Shaping a nanobody against a prevent-host-death protein

The starting design is a nanobody (VHH) set against a prevent-host-death protein from a Gemmatimonadota bacterium. All structures and binding effects here are inferred by computation, and none has been observed experimentally.

Target sequence, possibly a single domain: MAIRWASDRMNQLERAALERKRVVVERRGAEFVVVALAVRAGARGDVLVGRLPMTGEAMEFALAELDAVSILD

Starting nanobody: QVQLQESGGGLVQPGGSLRLSCAASGDTSGIRLVGWYRQAPGHQRELVAVKLAGGGTYYTESVKGRFTISRDNARKMVYLQMNSLKPEDTAVYYCNARRRRGSRDGFNYYDYWGQGTQVTVSS

A model of the two together, with the target as the first chain:
């Protein structure tokens, strides 16, 4: 079931990024733990910008592609 | 419904070890995330460790190398092995599980918490 992105959920995710919280995201059956950095508009809709805590690698996740999001803390 | 019950907390000297246990009951078939959080008096609750359904783990920096989260799905147990304990590890430790629900979407789905177990590290 695709996530329904409403303003309250967008606000929660944006606040998580401002506070640099960890977020678990699921995309196409894969799970990632990232430090949330920003939510920004992209060419194909809003994206979550995150960083892998183990490697520091930056990753972007189109919100429309996410199967699940869990904000940790 | 999922119910979580922690045990194994107690008083320990610096450098000591404890193993926390979390027993899950009810319908655990959809649990995707298990984790441990802690809260010291006067502080916000903080994440300690997470174990993902796919086996990946995450630890907050202050416990990395000292704590190990594990999960026994057959016994419906989650564990936190805490080694080389320090006074700053003193807190109430909470077990957490997140269950993916059937027809509802996956934004911050069902979040279950135990009641906590006290860990005190002092000489």
């Amino acid at each position: 079931m695709a996530i329904r992105w409403a303003s309250d959920r967008m606000n929660q995710l944006e606040r998580a990024a401002l506070e640099r919280k960890r977020v678990v995201v699921e995309r196409r059956g894969a799970e990632f733990v990232v430090v949330a950095l920003a939510v920004r508009a992209g060419a194909r809709g809003d994206v979550l910008v995150g960083r892998l805590p183990m490697t520091g690698e930056a990753m972007e996740f189109a919100l429309a592609e996410l199967d699940a999001v869990s904000i940790l803390d | 419904q999922v119910q979580l019950q922690e045990s194994g907390g107690g008083l320990v000297q610096p450098g000591g070890s404890l193993r926390l246990s979390c027993a899950a009951s009810g319908d655990t078939s959809g649990i995707r995330l298990v984790g441990w959080y802690r809260q010291a008096p006067g502080h916000q609750r903080e994440l300690v460790a997470v174990k993902l359904a796919g086996g990946g783990t995450y630890y907050t920096e202050s416990v990395k190398g000292r704590f190990t989260i594990s999960r026994d799905n057959a016994r419906k147990m989650v564990y936190l092995q805490m080694n080389s304990l320090k006074p700053e590890d003193t807190a109430v430790y909470y077990c957490n599980a997140r269950r993916r629900r059937g027809s509802r979407d996956g934004f911050n789905y069902y979040d279950y918490w135990g009641q906590g177990t006290q860990v005190t590290v002092s000489s």

Residues are numbered sequentially along each chain, without an antibody numbering scheme. The binder's CDR1 and CDR2 lie against the target's strands: binder Arg32 forms salt bridges with target Glu26 and Glu31, while binder Leu33, Leu52 and Tyr58 cover a patch around target Val24 and Val33. CDR3 follows the target strand from Asp67 to Ile71 and reaches the helix bearing Arg9. Each variant is made from, and compared with, the best design so far, called the reference.

What does G106S do in CDR3? The modelled interaction stays about the same. The binder's glycine only grazes the target, whereas serine rests on target Ala68 and makes a backbone hydrogen bond with Val69. These contacts bring no evident gain, and the mutation is not kept.

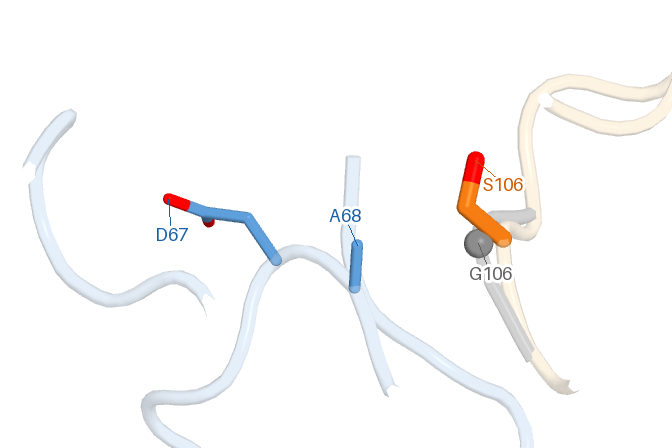
G106S near target Asp67 and Ala68, with the old side chain gray, the new one orange and target residues blue. Dashes in these pictures mark polar contacts in a single prediction; the text follows the consensus of the predictions, so the two can differ.

How does Y109H, also in CDR3, compare? It leaves the modelled interaction essentially unchanged. Histidine gives up tyrosine's hydrogen bond to target Glu26 and its packing on Ala68, which suggests those contacts are dispensable. The reference stands.

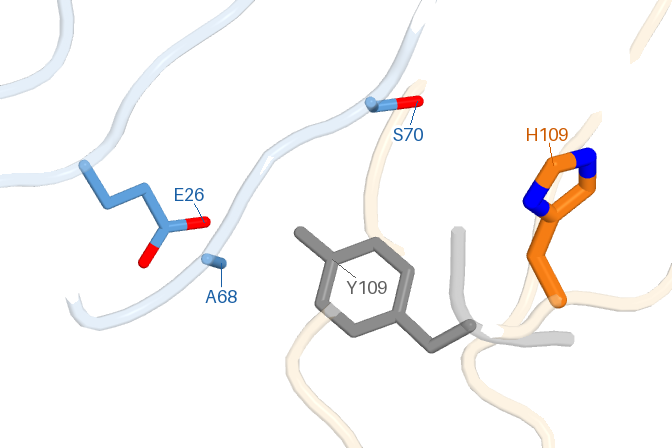
Y109H with target Glu26, Ala68 and Ser70.

What follows from D105S in the same loop? The modelled interaction gets weaker. The binder's aspartate only brushes target Ile3, Arg4 and Arg9, yet with serine the complex cannot be placed reliably. A negative charge near those arginines may matter, though the uncertain structure cannot show it. Aspartate stays.

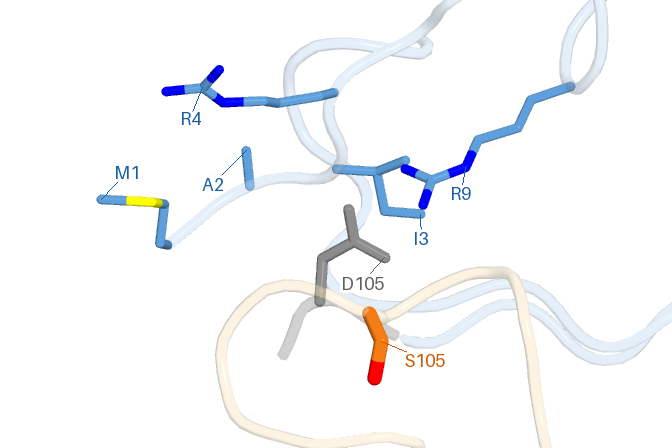
D105S beside target Met1 to Arg4 and Arg9.

What happens when L33M in CDR1 joins G54R in CDR2? The modelled interaction holds level. Methionine keeps leucine's contact with target Val24 and also reaches Ser70. Arginine retains glycine's backbone hydrogen bond to target Glu31 but forms no salt bridge with it. Neither mutation is carried forward.

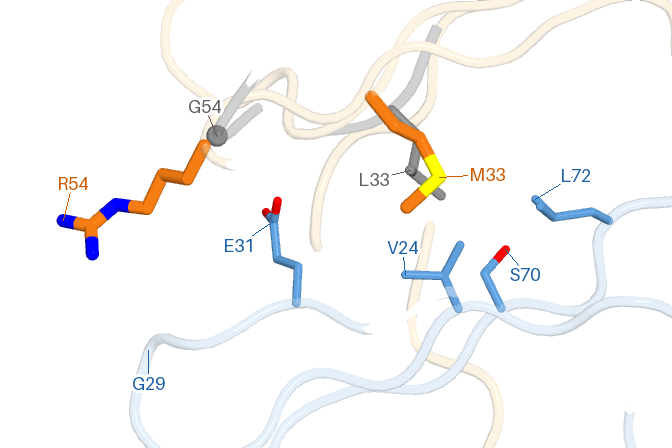
L33M and G54R among target Val24, Gly29, Glu31, Ser70 and Leu72.

How do G54L and Y109W fare together? The modelled interaction gets stronger. Binder Leu54 keeps the backbone bond to target Glu31 and adds packing on Ala30 and Glu31. Binder Trp109 gives up the hydrogen bond to target Glu26 and lays its broader ring over Ala68 and Ser70. Better surface coverage is a plausible cause, though neither mutation can be credited alone. This variant becomes the reference.

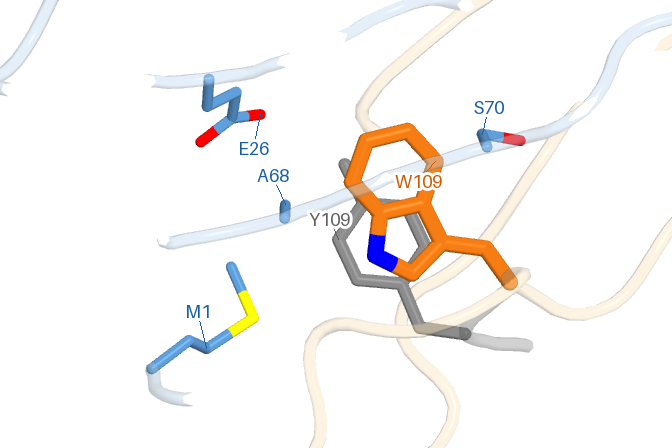
Y109W with target Met1, Glu26, Ala68 and Ser70.

What is the effect of N108G in CDR3? There is no clear change in the modelled interaction. The binder's asparagine hydrogen-bonds to target Gln12 and the backbone of Val69 and Ile71, while glycine makes no lasting contact. The contacts do not explain this tolerance, and Asn108 is retained.

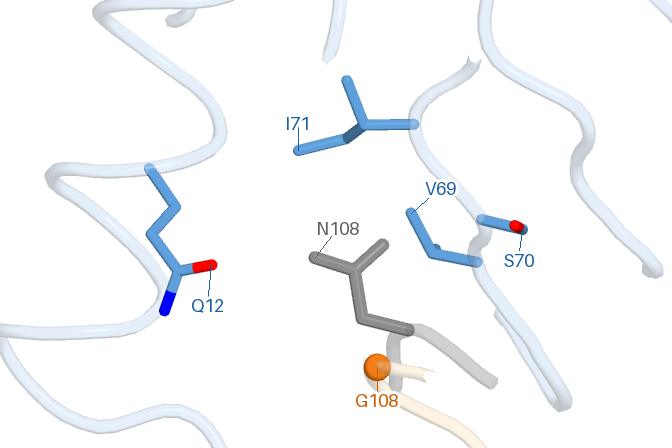
N108G near target Gln12, Val69, Ser70 and Ile71.

Where does L54A lead? The modelled interaction is much as before. Alanine loses leucine's packing on target Ala30 and Glu31 but preserves the backbone bond to Glu31. A large side chain seems unnecessary here, which hints that binder Trp109 supplied more of the earlier gain. The reference keeps leucine.

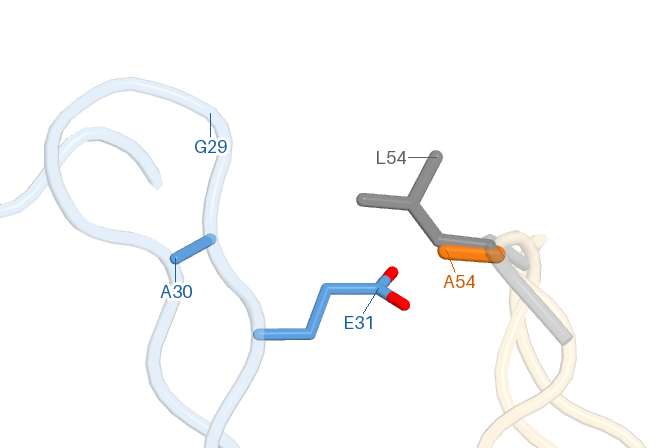
L54A beside target Gly29, Ala30 and Glu31.

What does D105G bring? The modelled interaction weakens. In this reference, binder Asp105 forms a salt bridge with target Arg9, whereas glycine merely skims the target's N-terminus and Asp67. A new backbone bond between binder Gly106 and target Asp67 apparently cannot replace the charge pair, and the variant is dropped.

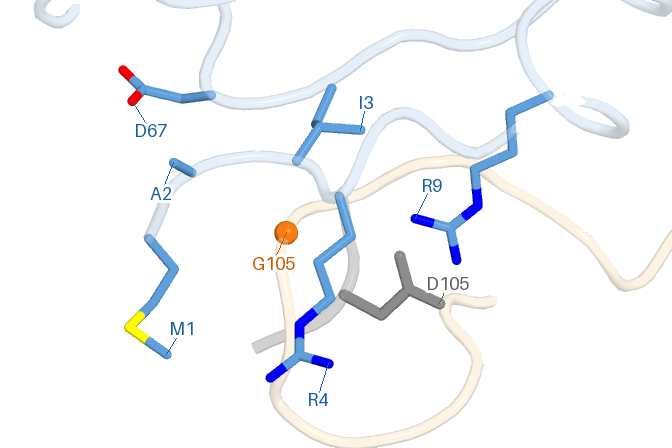
D105G with target Met1 to Arg4, Arg9 and Asp67.

How does the complex respond to F107Q in CDR3? The modelled interaction becomes weaker. Glutamine still touches target Ile3, Trp5 and Arg9, but loses phenylalanine's contacts with Gln12 and Val69. A polar amide probably fills this largely nonpolar site between helix and strand less well than an aromatic ring. Phenylalanine remains.

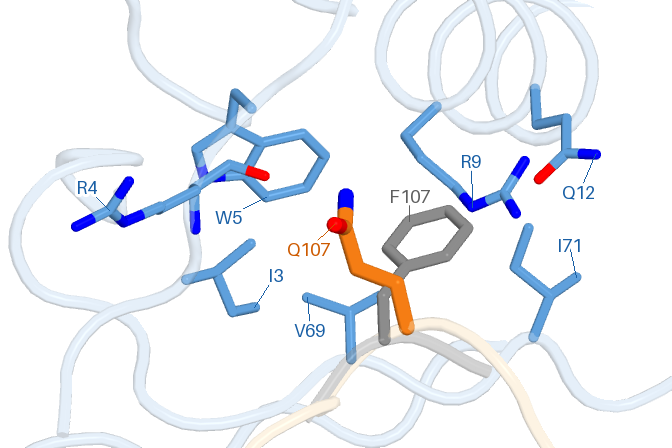
F107Q among target residues including Ile3, Trp5, Arg9, Gln12 and Val69.

What about D105H? A weaker modelled interaction results. Histidine hydrogen-bonds to the backbone of target Leu66 and Asp67, but the salt bridge to Arg9 is gone. A mostly neutral ring seems a poor substitute for the carboxylate, and it is not adopted.

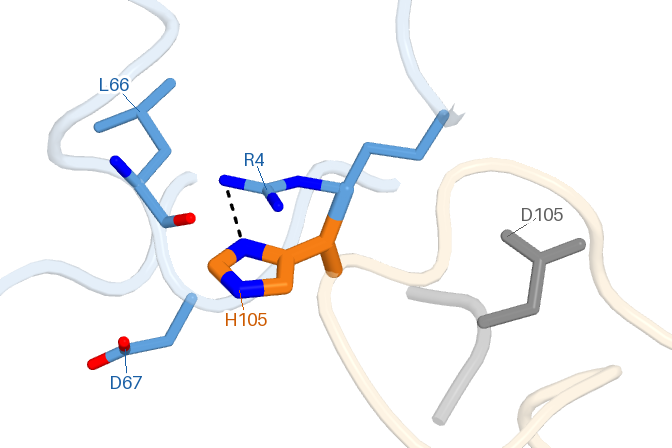
D105H near target Arg4, Leu66 and Asp67, with the old binder laid onto the new pose.

What difference does R98K make in CDR3? The modelled interaction hardly moves. The binder's arginine hydrogen-bonds to target Ser70 and the Ile71 backbone and lies against Leu72, while lysine only grazes them. Those contacts may contribute little net energy. The reference is unchanged.

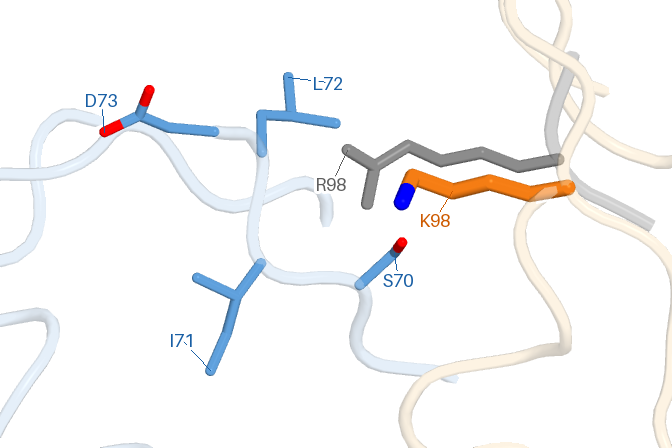
R98K alongside target Ser70 to Asp73.

How does R104Y turn out in that loop? The modelled interaction remains comparable. Arginine's backbone bond with target Ala2 gives way to tyrosine packing on Met1. Neither contact with the target's N-terminus appears decisive, and arginine is kept.

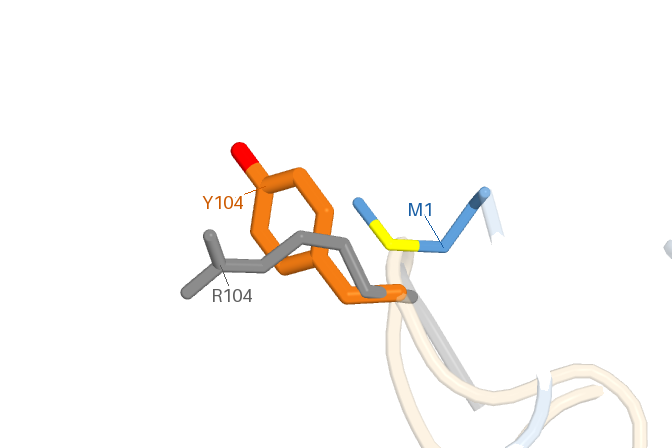
R104Y next to target Met1.

What comes of pairing R104I with D105W? The modelled interaction gets far weaker. Isoleucine loses the backbone bond to target Ala2, and tryptophan exchanges the Arg9 salt bridge for a glancing touch on Ile3. Elsewhere, binder Leu33 leaves target Val24 and binder Tyr37 leaves target Asp73. Losing the aspartate probably contributes, but the size of the drop belongs to the pair, which is discarded.

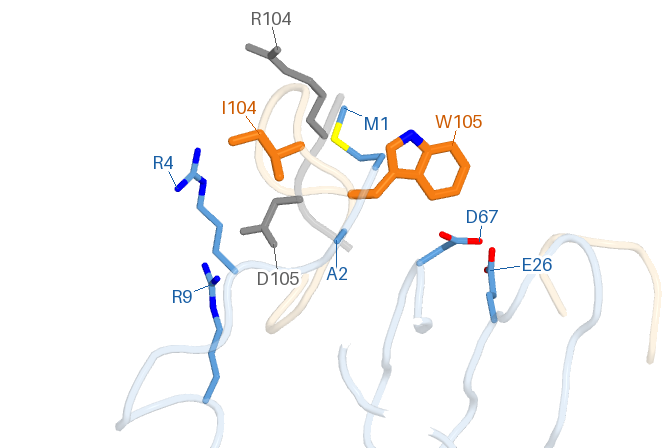
R104I and D105W with target Met1, Ala2, Arg4, Arg9, Glu26 and Asp67.

What if Y58E in CDR2 accompanies D105H? The modelled interaction is weaker. Binder Glu58 turns tyrosine's hydrogen bond with target Arg22 into a salt bridge and still packs on Val33 and Pro53. Binder His105 loses the Arg9 bridge and finds no stable partner. D105H alone also weakens the prediction, so Y58E is not necessarily harmful. Neither is kept.

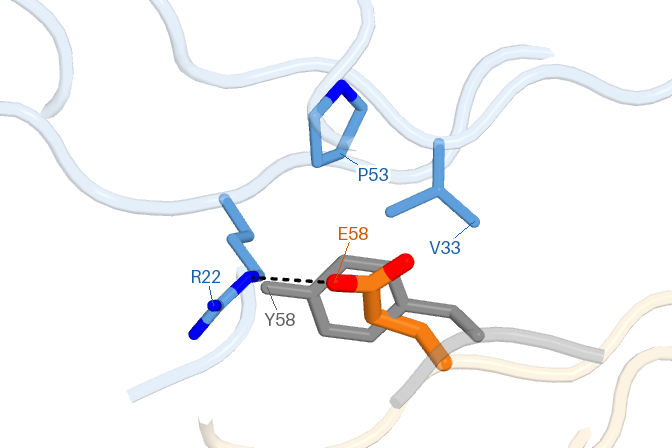
Y58E against target Arg22, Val33 and Pro53.

How does D105M behave? It weakens the modelled interaction. Methionine packs on target Met1 and Asp67 instead of pairing with Arg9. Small, bulky, polar and nonpolar replacements all fall short here, pointing to the negative charge as the useful feature. Binder Asp105 stays.

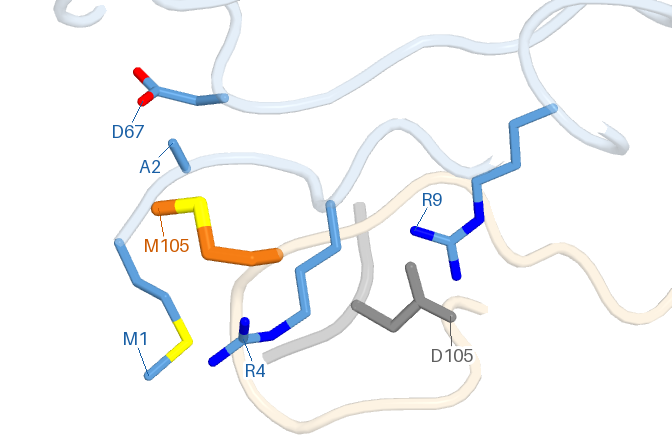
D105M near target Met1, Ala2, Arg4, Arg9 and Asp67.

What does G106P change? The modelled interaction grows stronger. Proline loses glycine's backbone bond to target Ala2, keeps the one to Val69, and packs on Trp5 and Ala68. Farther away, binder Tyr37 and Val50 meet target Leu72. Serine also reaches Ala68 without benefit, so the Trp5 contact or a stiffer loop is the likelier explanation. This is the new reference.

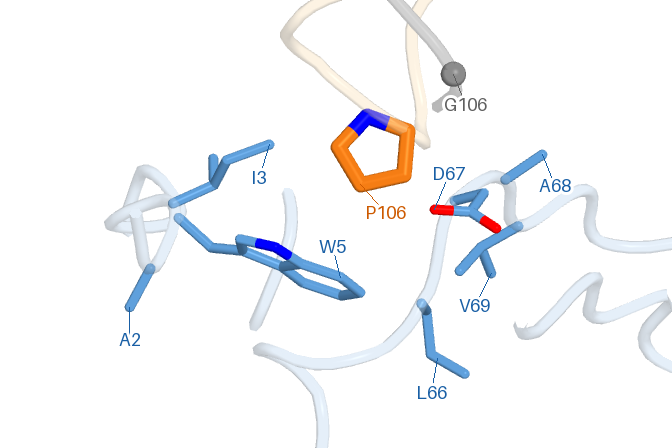
G106P among target residues including Trp5, Ala68 and Val69.

What happens with P106K? The modelled interaction loses strength. Lysine keeps the backbone bond to target Val69, hydrogen-bonds to the backbone of Leu63 and Leu66, and packs on Leu66 and Asp67. It abandons target Trp5 and Ala68, however, and lacks proline's rigidity, which probably outweighs the new bonds. Proline is retained.

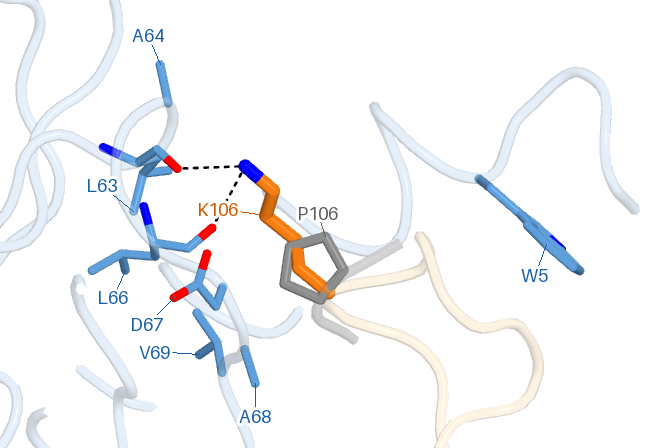
P106K with target residues including Trp5, Leu63, Leu66, Asp67 and Ala68.

How does L33I in CDR1 compare? The modelled interaction strengthens. Isoleucine packs on target Val24 just as leucine does, so the local contact does not explain the gain. Binder Tyr37 and Arg98 now hydrogen-bond to the backbone of target Leu72, while binder Tyr37 and Arg45 let go of target Asp73. The different branching may subtly reseat the interface. The mutation is carried forward.

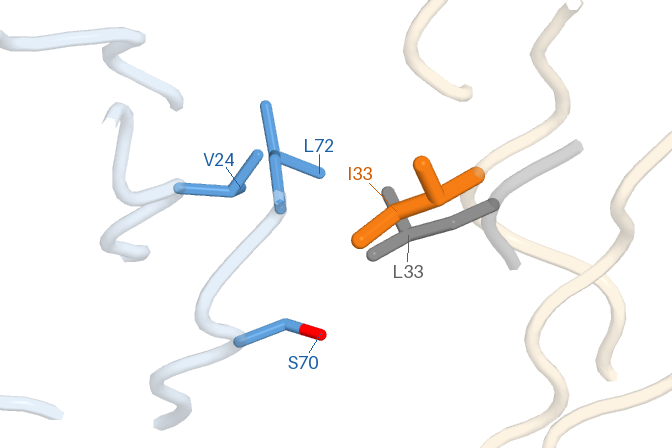
L33I near target Val24, Ser70 and Leu72.

The best design overall carries L33I, G54L, G106P and Y109W. Its modelled interaction is far stronger than that of the start, and its interface is predicted with confidence.

Final nanobody: QVQLQESGGGLVQPGGSLRLSCAASGDTSGIRIVGWYRQAPGHQRELVAVKLALGGTYYTESVKGRFTISRDNARKMVYLQMNSLKPEDTAVYYCNARRRRGSRDPFNWYDYWGQGTQVTVSS

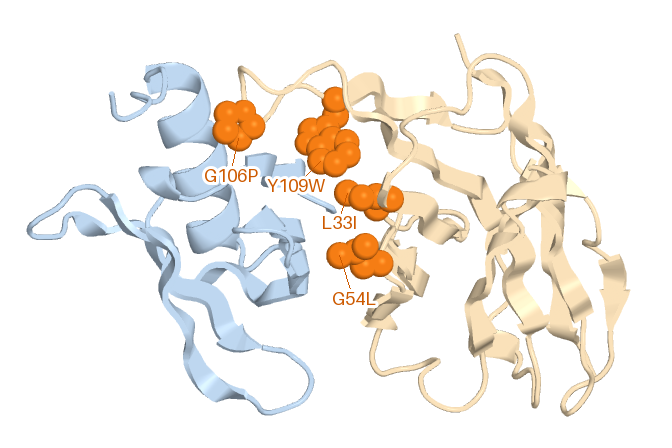
The final complex, with the target pale blue, the binder pale orange and side chains that differ from the start as orange spheres.

Against this target, the predictions favor a CDR3 with aspartate at 105 facing target Arg9, rigid proline at 106 against Trp5 and Ala68, and phenylalanine at 107 between Trp5, Leu13 and Val69. A broad ring at binder position 109 over target Ala68 to Ser70 also appears useful, as does isoleucine at binder position 33 on target Val24. Binder Arg32, Leu52 and Tyr58 hold the target's strands in both the starting and final models, though none is tested alone. Binder positions 54, 98, 104 and 108 tolerate the single substitutions tried. The predictions argue against removing the charge at 105, swapping the ring at 107 for a polar amide, or replacing proline at 106 with a long, flexible lysine.